A nanobody against PqqD, one step at a time

A leucine on one of the target's helices is the focus of this site, with side chains from the nanobody's CDR1, CDR3 and framework all gathered around it. The target is coenzyme PQQ synthesis protein D (PqqD) from Actinomycetota. Nothing here is measured in a lab: every structure and every effect is a computer prediction.

Target sequence: MAKASAVIKQSPEVISRAGPFGVVILAPRDIEPRLLEGSARLVWDLLSDWSTTENIAESLAELFGADHEVVARDVEMVINELIATEAIVVS

Starting nanobody: QWQLVESGGGLVQAGGSLRLSCTASGFTGIIGLAGWYRQTAGNEREWVAFITSGDYTEYADSVKGRFTISRDNAKNTVYLQMNSLKPEDTAVYYCAALLSGGTLPSWGQGTPVTVSS

Computed backbone of the complex, before any changes:
């Protein structure tokens, strides 16, 4: 499937600054910065190099012993939001 | 090709300190997420701490304030500084990491830590 096979990464056009509360990013289509925290911060950091939605979900479920379908849904939601703002690029 | 190698385990008295190292040998990419886990005989592995490529860290409640995870990207190494060790910290410590190009986490073979009273 396209989303499972699509290779994605943080956009080089994003301006970001990490802090104790999370990471603040300004994506190409955003007027205002947004704060990524918790699971969104984790997904964002995992996209510092090329990955896929499926790899991220499987890896997090394995590392934390969590239900794969719950993790996959959460990861997909975060990634879809990042795509919508062009915060991540597709290879 | 590449592998995770733990070191730094051993025998220490309660109240002492140890520093564990986990090196990604033969790897030149980005470690997106790395963590430490521990396991005692007959029990499931317990998550201890993780660090991301963005230096976001989290700790299990049982080790907060005593353990510190850190990394050195130039050496492809993740560290676990363990202070104020207790006998309950006795376990085999495993490192795990999500490395670029991999589809699942890679695991080290473990380094035993024994804390005597």

Numbering runs sequentially along each chain, with no antibody scheme. The leucine is target L63, and binder L33, Y37 and P105 surround it. Its neighbour F64 meets binder W47 and F50, while CDR2 faces a polar patch formed by target R41, D45 and S48. Each step mutates the working design, the best nanobody so far, and is compared with it.

Step 1. A96L enlarges a CDR3 alanine that only grazes target L63. The mutation is predicted to diminish binding and is dropped. The variant has no reliable modelled pose, so its contacts are unknown, but leucine may be too bulky for the already crowded space around L63.

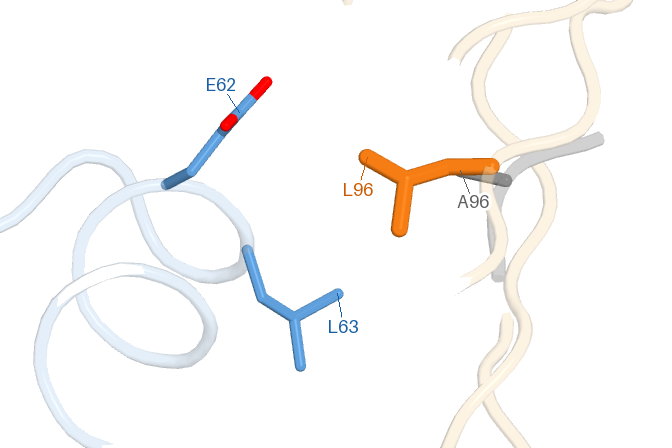
A96L near target E62 and L63, with the old side chain gray, the new one orange and target residues blue. In every panel, a dashed line is a polar contact in that particular model; the text goes by what most predictions agree on, which may be fewer bonds.

Step 2. T52H replaces a CDR2 threonine that rests against target D45 and hydrogen-bonds to it, while T103S trims a CDR3 residue that brushes target N55 and S59. Predicted binding diminishes, so neither stays. No trustworthy pose emerges. Losing a hydroxyl suited to the aspartate is a plausible cause, though the two effects cannot be separated.

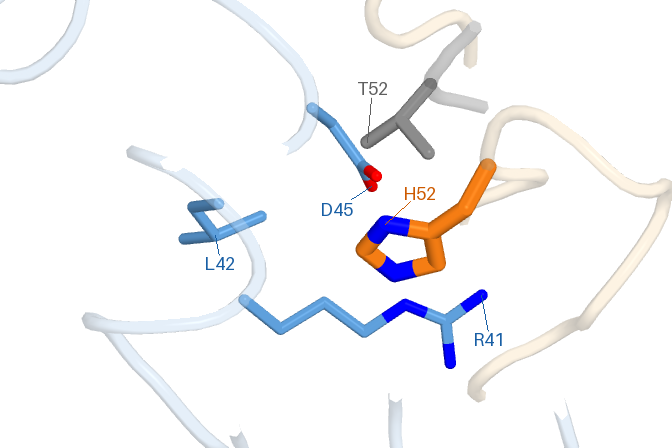
T52H beside target R41, L42 and D45.

Step 3. S53D in CDR2 comes with G102S in CDR3. The original serine hydrogen-bonds to target S48 and the backbone of D45, and the glycine lightly touches target N55. This pair is predicted to diminish binding and is set aside. Its placement is uncertain, but a new carboxylate so near target D45 could be repelled.

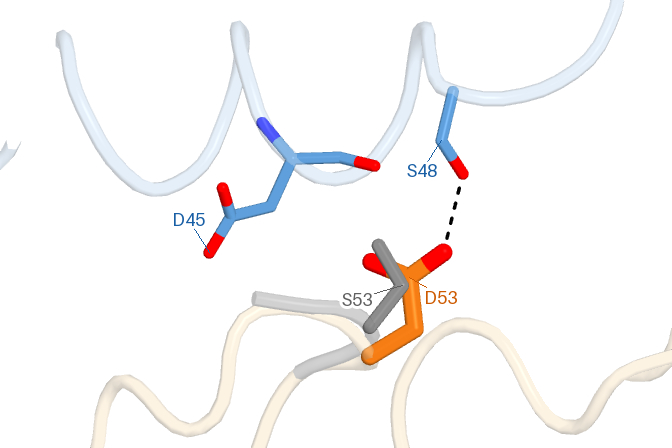
S53D with target D45 and S48.

Step 4. T52R and T103N change the threonine bonded to target D45 and the one skimming target N55 and S59. Modelled binding diminishes sharply, and both threonines remain. Arginine might seem a natural partner for aspartate, yet no dependable pose shows such a pairing. It may be too long for a place where threonine fits closely.

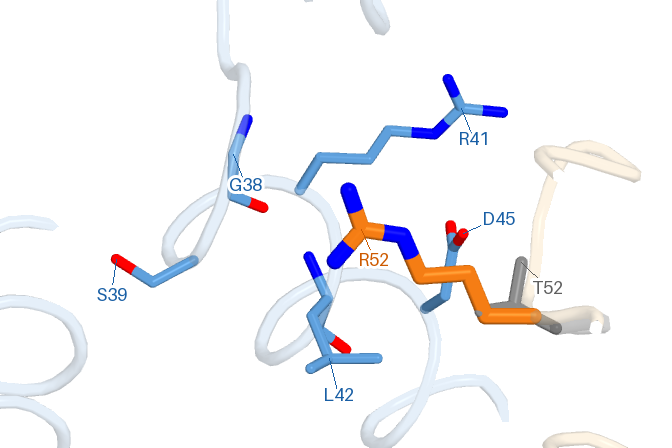
T52R among target G38, S39, R41, L42 and D45.

Step 5. G102S, at the glycine just reaching target N55, is paired with P105L, at a CDR3 proline lying against target S59, E62 and L63. Together they are predicted to diminish binding greatly and are discarded. The new contacts cannot be assigned. Proline both covers the helix and restricts the loop's backbone, so replacing it may cost shape as well as contact.

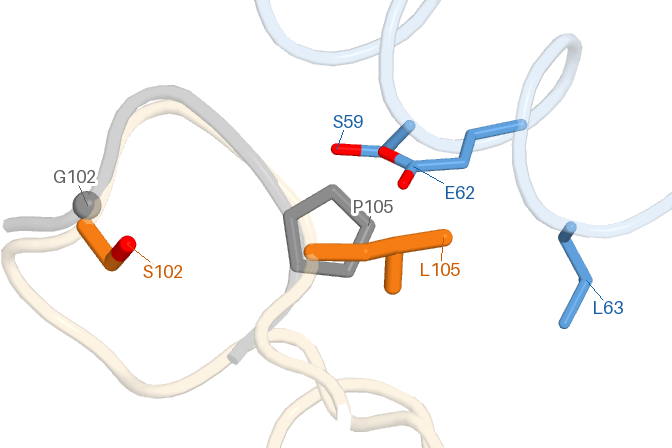
P105L and G102S, with target S59, E62 and L63.

Step 6. D55E lengthens a CDR2 residue in slight contact with target R41, and A96K replaces the alanine at the edge of target L63. The prediction is diminished binding, so the working design stands. The pose is unresolved, but a long, charged lysine could sit poorly by the target leucine, consistent with the crowding suggested in step 1.

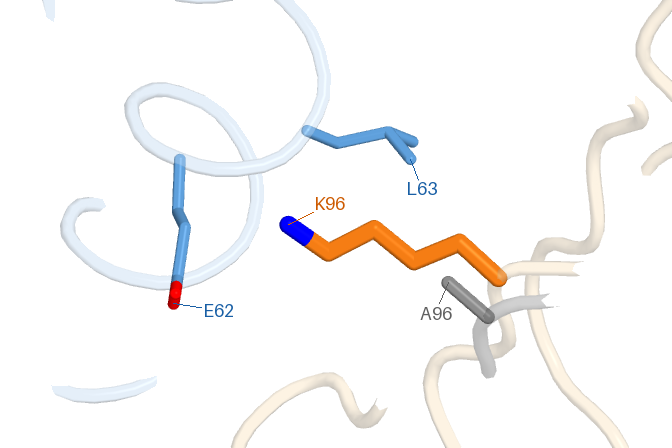
A96K beside target E62 and L63.

Step 7. S100Y puts an aromatic ring in place of a CDR3 serine that sits against target D49. This alone is predicted to diminish binding by a large margin, and serine stays. With no credible pose to inspect, one can only infer that the ring is too big for this polar spot.

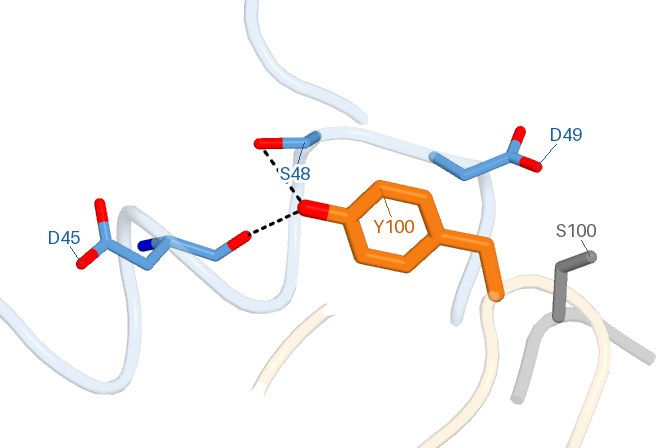
S100Y with target D45, S48 and D49.

Step 8. G54E adds an acidic side chain to a CDR2 glycine whose backbone hydrogen-bonds to target R41. Computed binding diminishes, and glycine is retained. The variant cannot be placed with confidence. Glutamate could attract R41, but it may also strain the loop or repel nearby target D45.

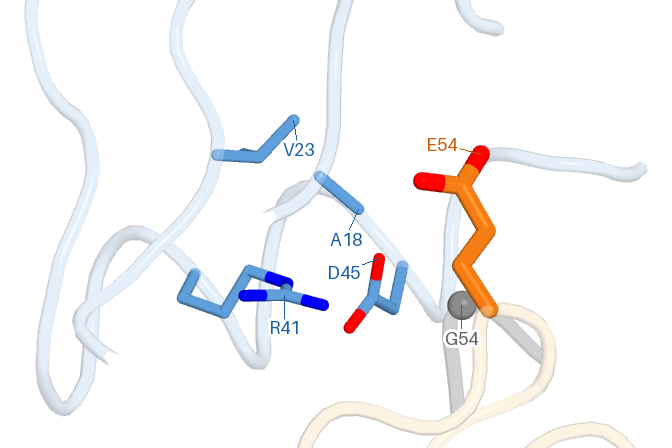
G54E near target A18, V23, R41 and D45.

Step 9. S100A removes the hydroxyl from the serine against target D49, while G102S alters the glycine bordering target N55. The combination is predicted to diminish binding and is left behind. No clear pose results. Alanine may be a poorer neighbour for aspartate, although this step does not isolate it.

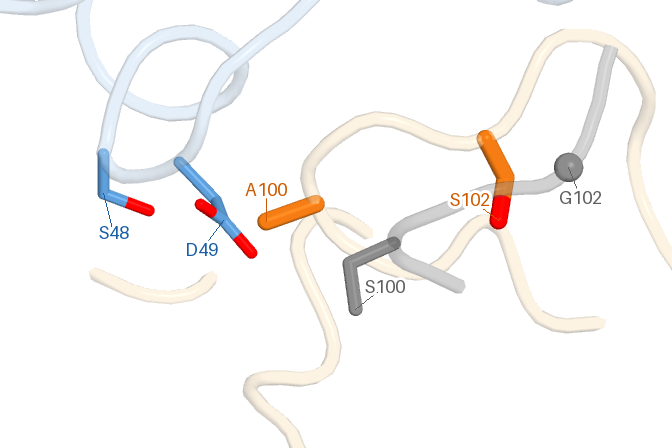
S100A and G102S, with target S48 and D49.

Step 10. Y56Q replaces a CDR2 tyrosine lying against target R41, and L104N replaces a CDR3 leucine that grazes target E58 and S59. Expected binding diminishes, so neither is kept. The geometry is uncertain, but an aromatic ring offers arginine a broad surface that glutamine may not match.

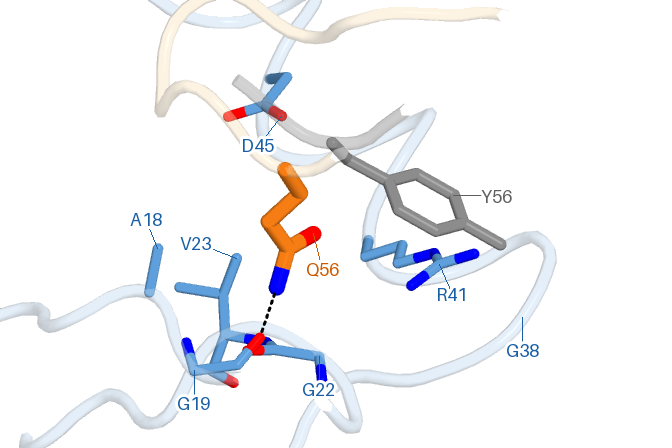
Y56Q among target A18, G19, G22, V23, G38, R41 and D45.

Step 11. S100N gives an amide to the binder position resting on target D49. Predicted binding is essentially unchanged, and the working design keeps serine. Asparagine maintains the D49 contact and hydrogen-bonds to target S48, while binder W107 settles against target L63. A compact polar residue seems acceptable here, though the extra contacts bring no evident gain.

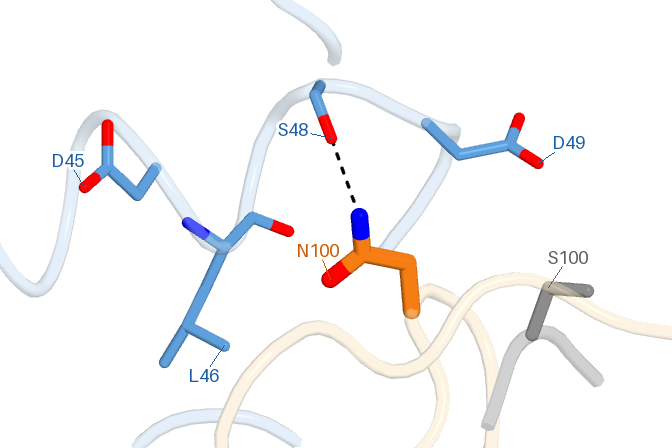
S100N beside target D45, L46, S48 and D49.

Step 12. T103Q swaps the CDR3 threonine that brushes target N55 and S59 for glutamine. The mutation is predicted to boost binding and enters the working design. Q103 makes a backbone hydrogen bond with target S59. Without threonine's branch close to the main chain, the loop may approach the helix more easily.

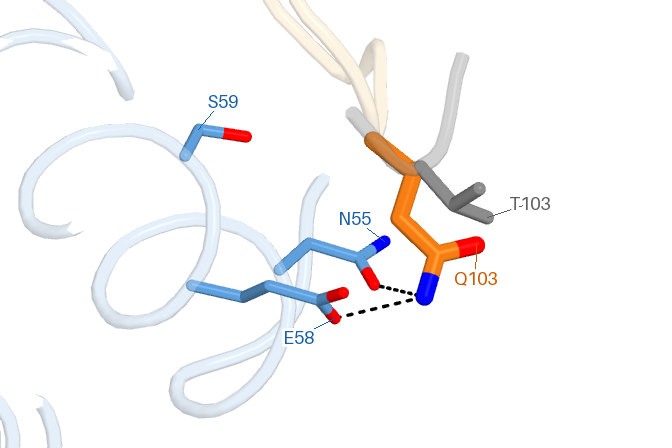
T103Q with target N55, E58 and S59.

Step 13. F50V and Y56R replace two CDR2 aromatics. In the working design, F50 contacts target L42 and F64, and Y56 contacts target G38, R41 and L42. Modelled binding diminishes steeply, so both rings stay. No reliable pose is available, but valine probably leaves a hydrophobic gap and arginine may repel target R41. Either could dominate.

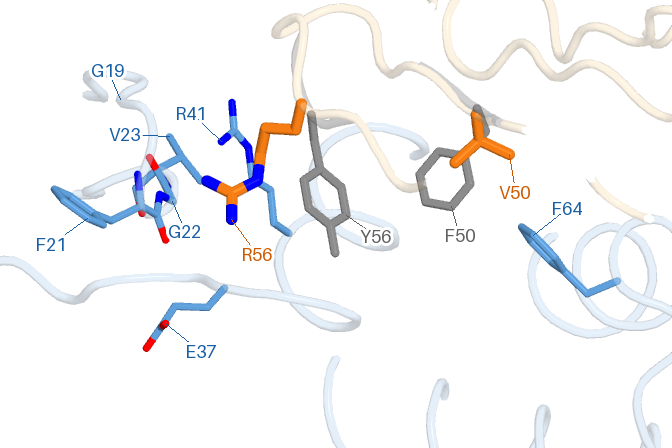
Y56R and F50V among target G19, F21, G22, V23, E37, R41 and F64.

Step 14. G101V adds a branched side chain to a CDR3 glycine in faint contact with target W50. It is predicted to diminish binding and is not carried forward. Valine lies against target W50 and S51, but binder S100 loses its contact with target D49, as does binder F50 with target L42. Accommodating valine may shift the loop unfavorably.

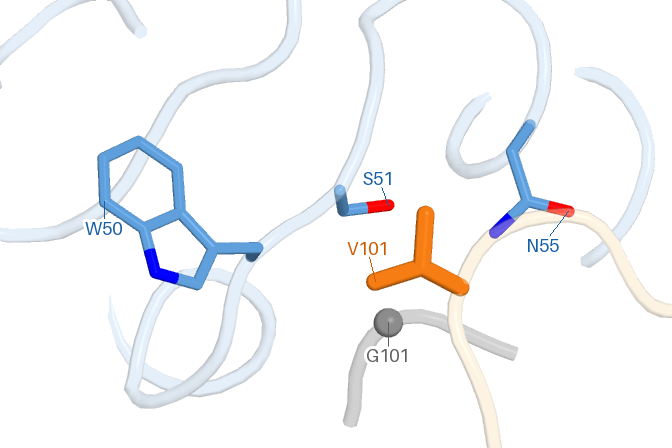
G101V near target W50, S51 and N55.

Step 15. G102S changes the glycine skimming target N55, and L104G removes a side chain that only grazes target E58, S59 and E62. The pair is predicted to boost binding greatly, and both join the working design. S102 and G104 each make a backbone hydrogen bond with target N55. Target D49 gains a contact from binder I30 and a hydrogen bond from binder S100, though binder F50 leaves target L42. Glycine at 104 may let the loop settle closer, but neither mutation is tested alone, and G102S also appears in three pairs that fare worse.

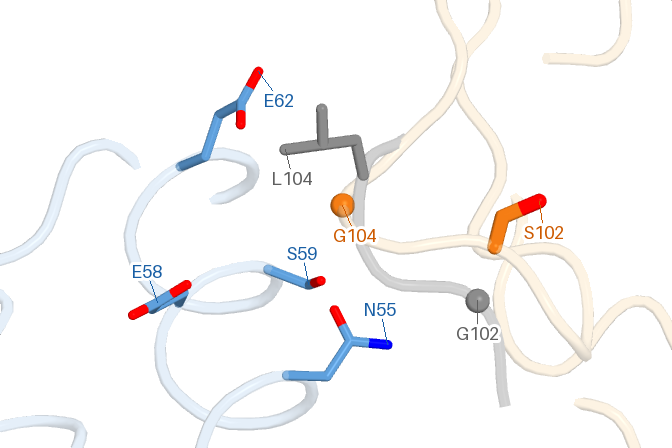
L104G and G102S beside target N55, E58, S59 and E62.

Step 16. G32K places lysine at a CDR1 glycine that just reaches target L46. Computed binding holds about level, and the mutation is not adopted. K32 hydrogen-bonds to target S51 and joins binder L33 against target L46, while binder Q103 gains a backbone hydrogen bond with target N55. However, the hydrogen bonds gained in step 15 disappear, so gains and losses may cancel.

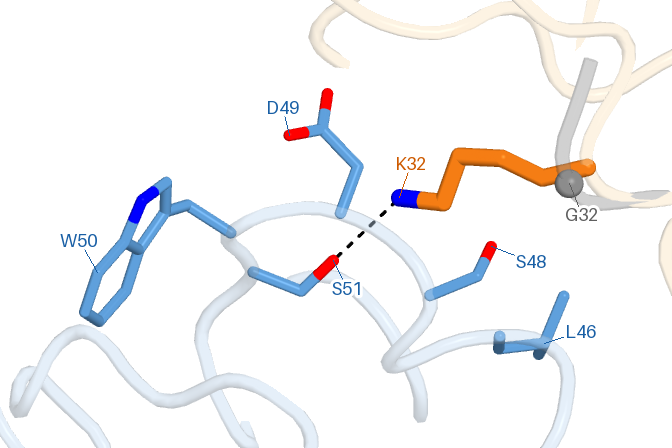
G32K with target L46, S48, D49, W50 and S51.

Step 17. G104T and P105T replace the glycine bonded to target N55 and the proline covering target S59, E62 and L63. They are predicted to diminish binding severely, and neither is retained. The pose is too uncertain to read, but two branched residues may be unable to reproduce the glycine-proline bend.

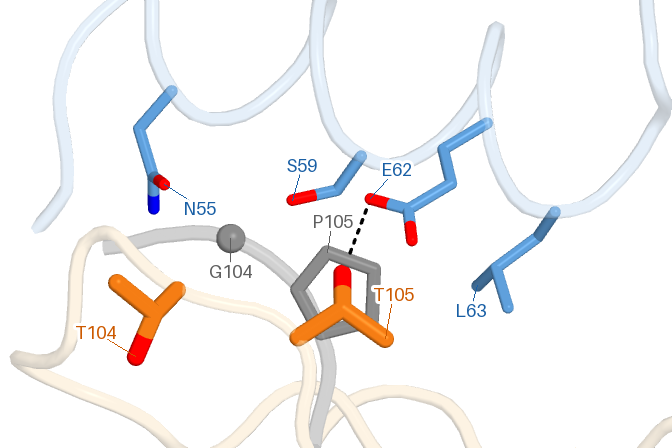
P105T and G104T near target N55, S59, E62 and L63.

The best design overall comes from step 15 and carries G102S, T103Q and L104G. It is predicted to bind far better than the start, with moderate confidence in the modelled interface.

Final nanobody: QWQLVESGGGLVQAGGSLRLSCTASGFTGIIGLAGWYRQTAGNEREWVAFITSGDYTEYADSVKGRFTISRDNAKNTVYLQMNSLKPEDTAVYYCAALLSGSQGPSWGQGTPVTVSS

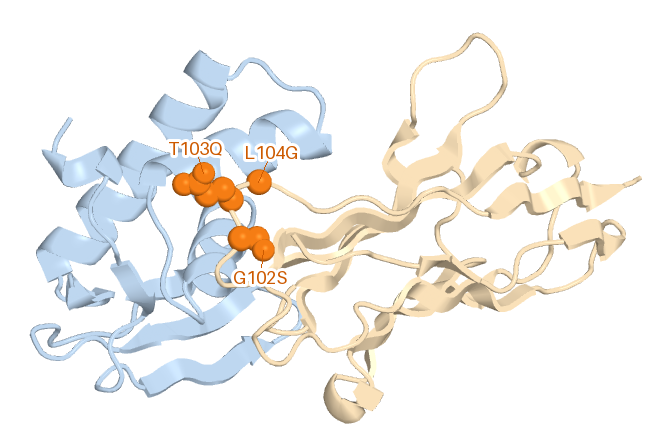
The whole final complex, with the target pale blue, the binder pale orange and side chains that differ from the start as orange spheres.

The predictions favor a binder that covers target L63 and F64 with hydrophobic and aromatic side chains. Binder L33, Y37, W47, F50, P105 and W107 do this, with L98 against target L46 and S59. Of these, only F50 and P105 are varied, always alongside another mutation. At target R41, D45 and S48, the preferred CDR2 has small hydroxyl residues at 52 and 53, glycine at 54 and an aromatic ring at 56, though only the glycine is tested alone.

In CDR3, the predictions favor alanine at 96, a compact polar residue at 100 facing target D49, and glycine at 101. They also favor S102, Q103 and G104 ahead of the proline, a stretch that forms backbone hydrogen bonds with the target helix at N55. They argue against bulk at binder positions 96, 100 and 101, new charges in CDR2, and combinations that remove P105 or the CDR2 rings.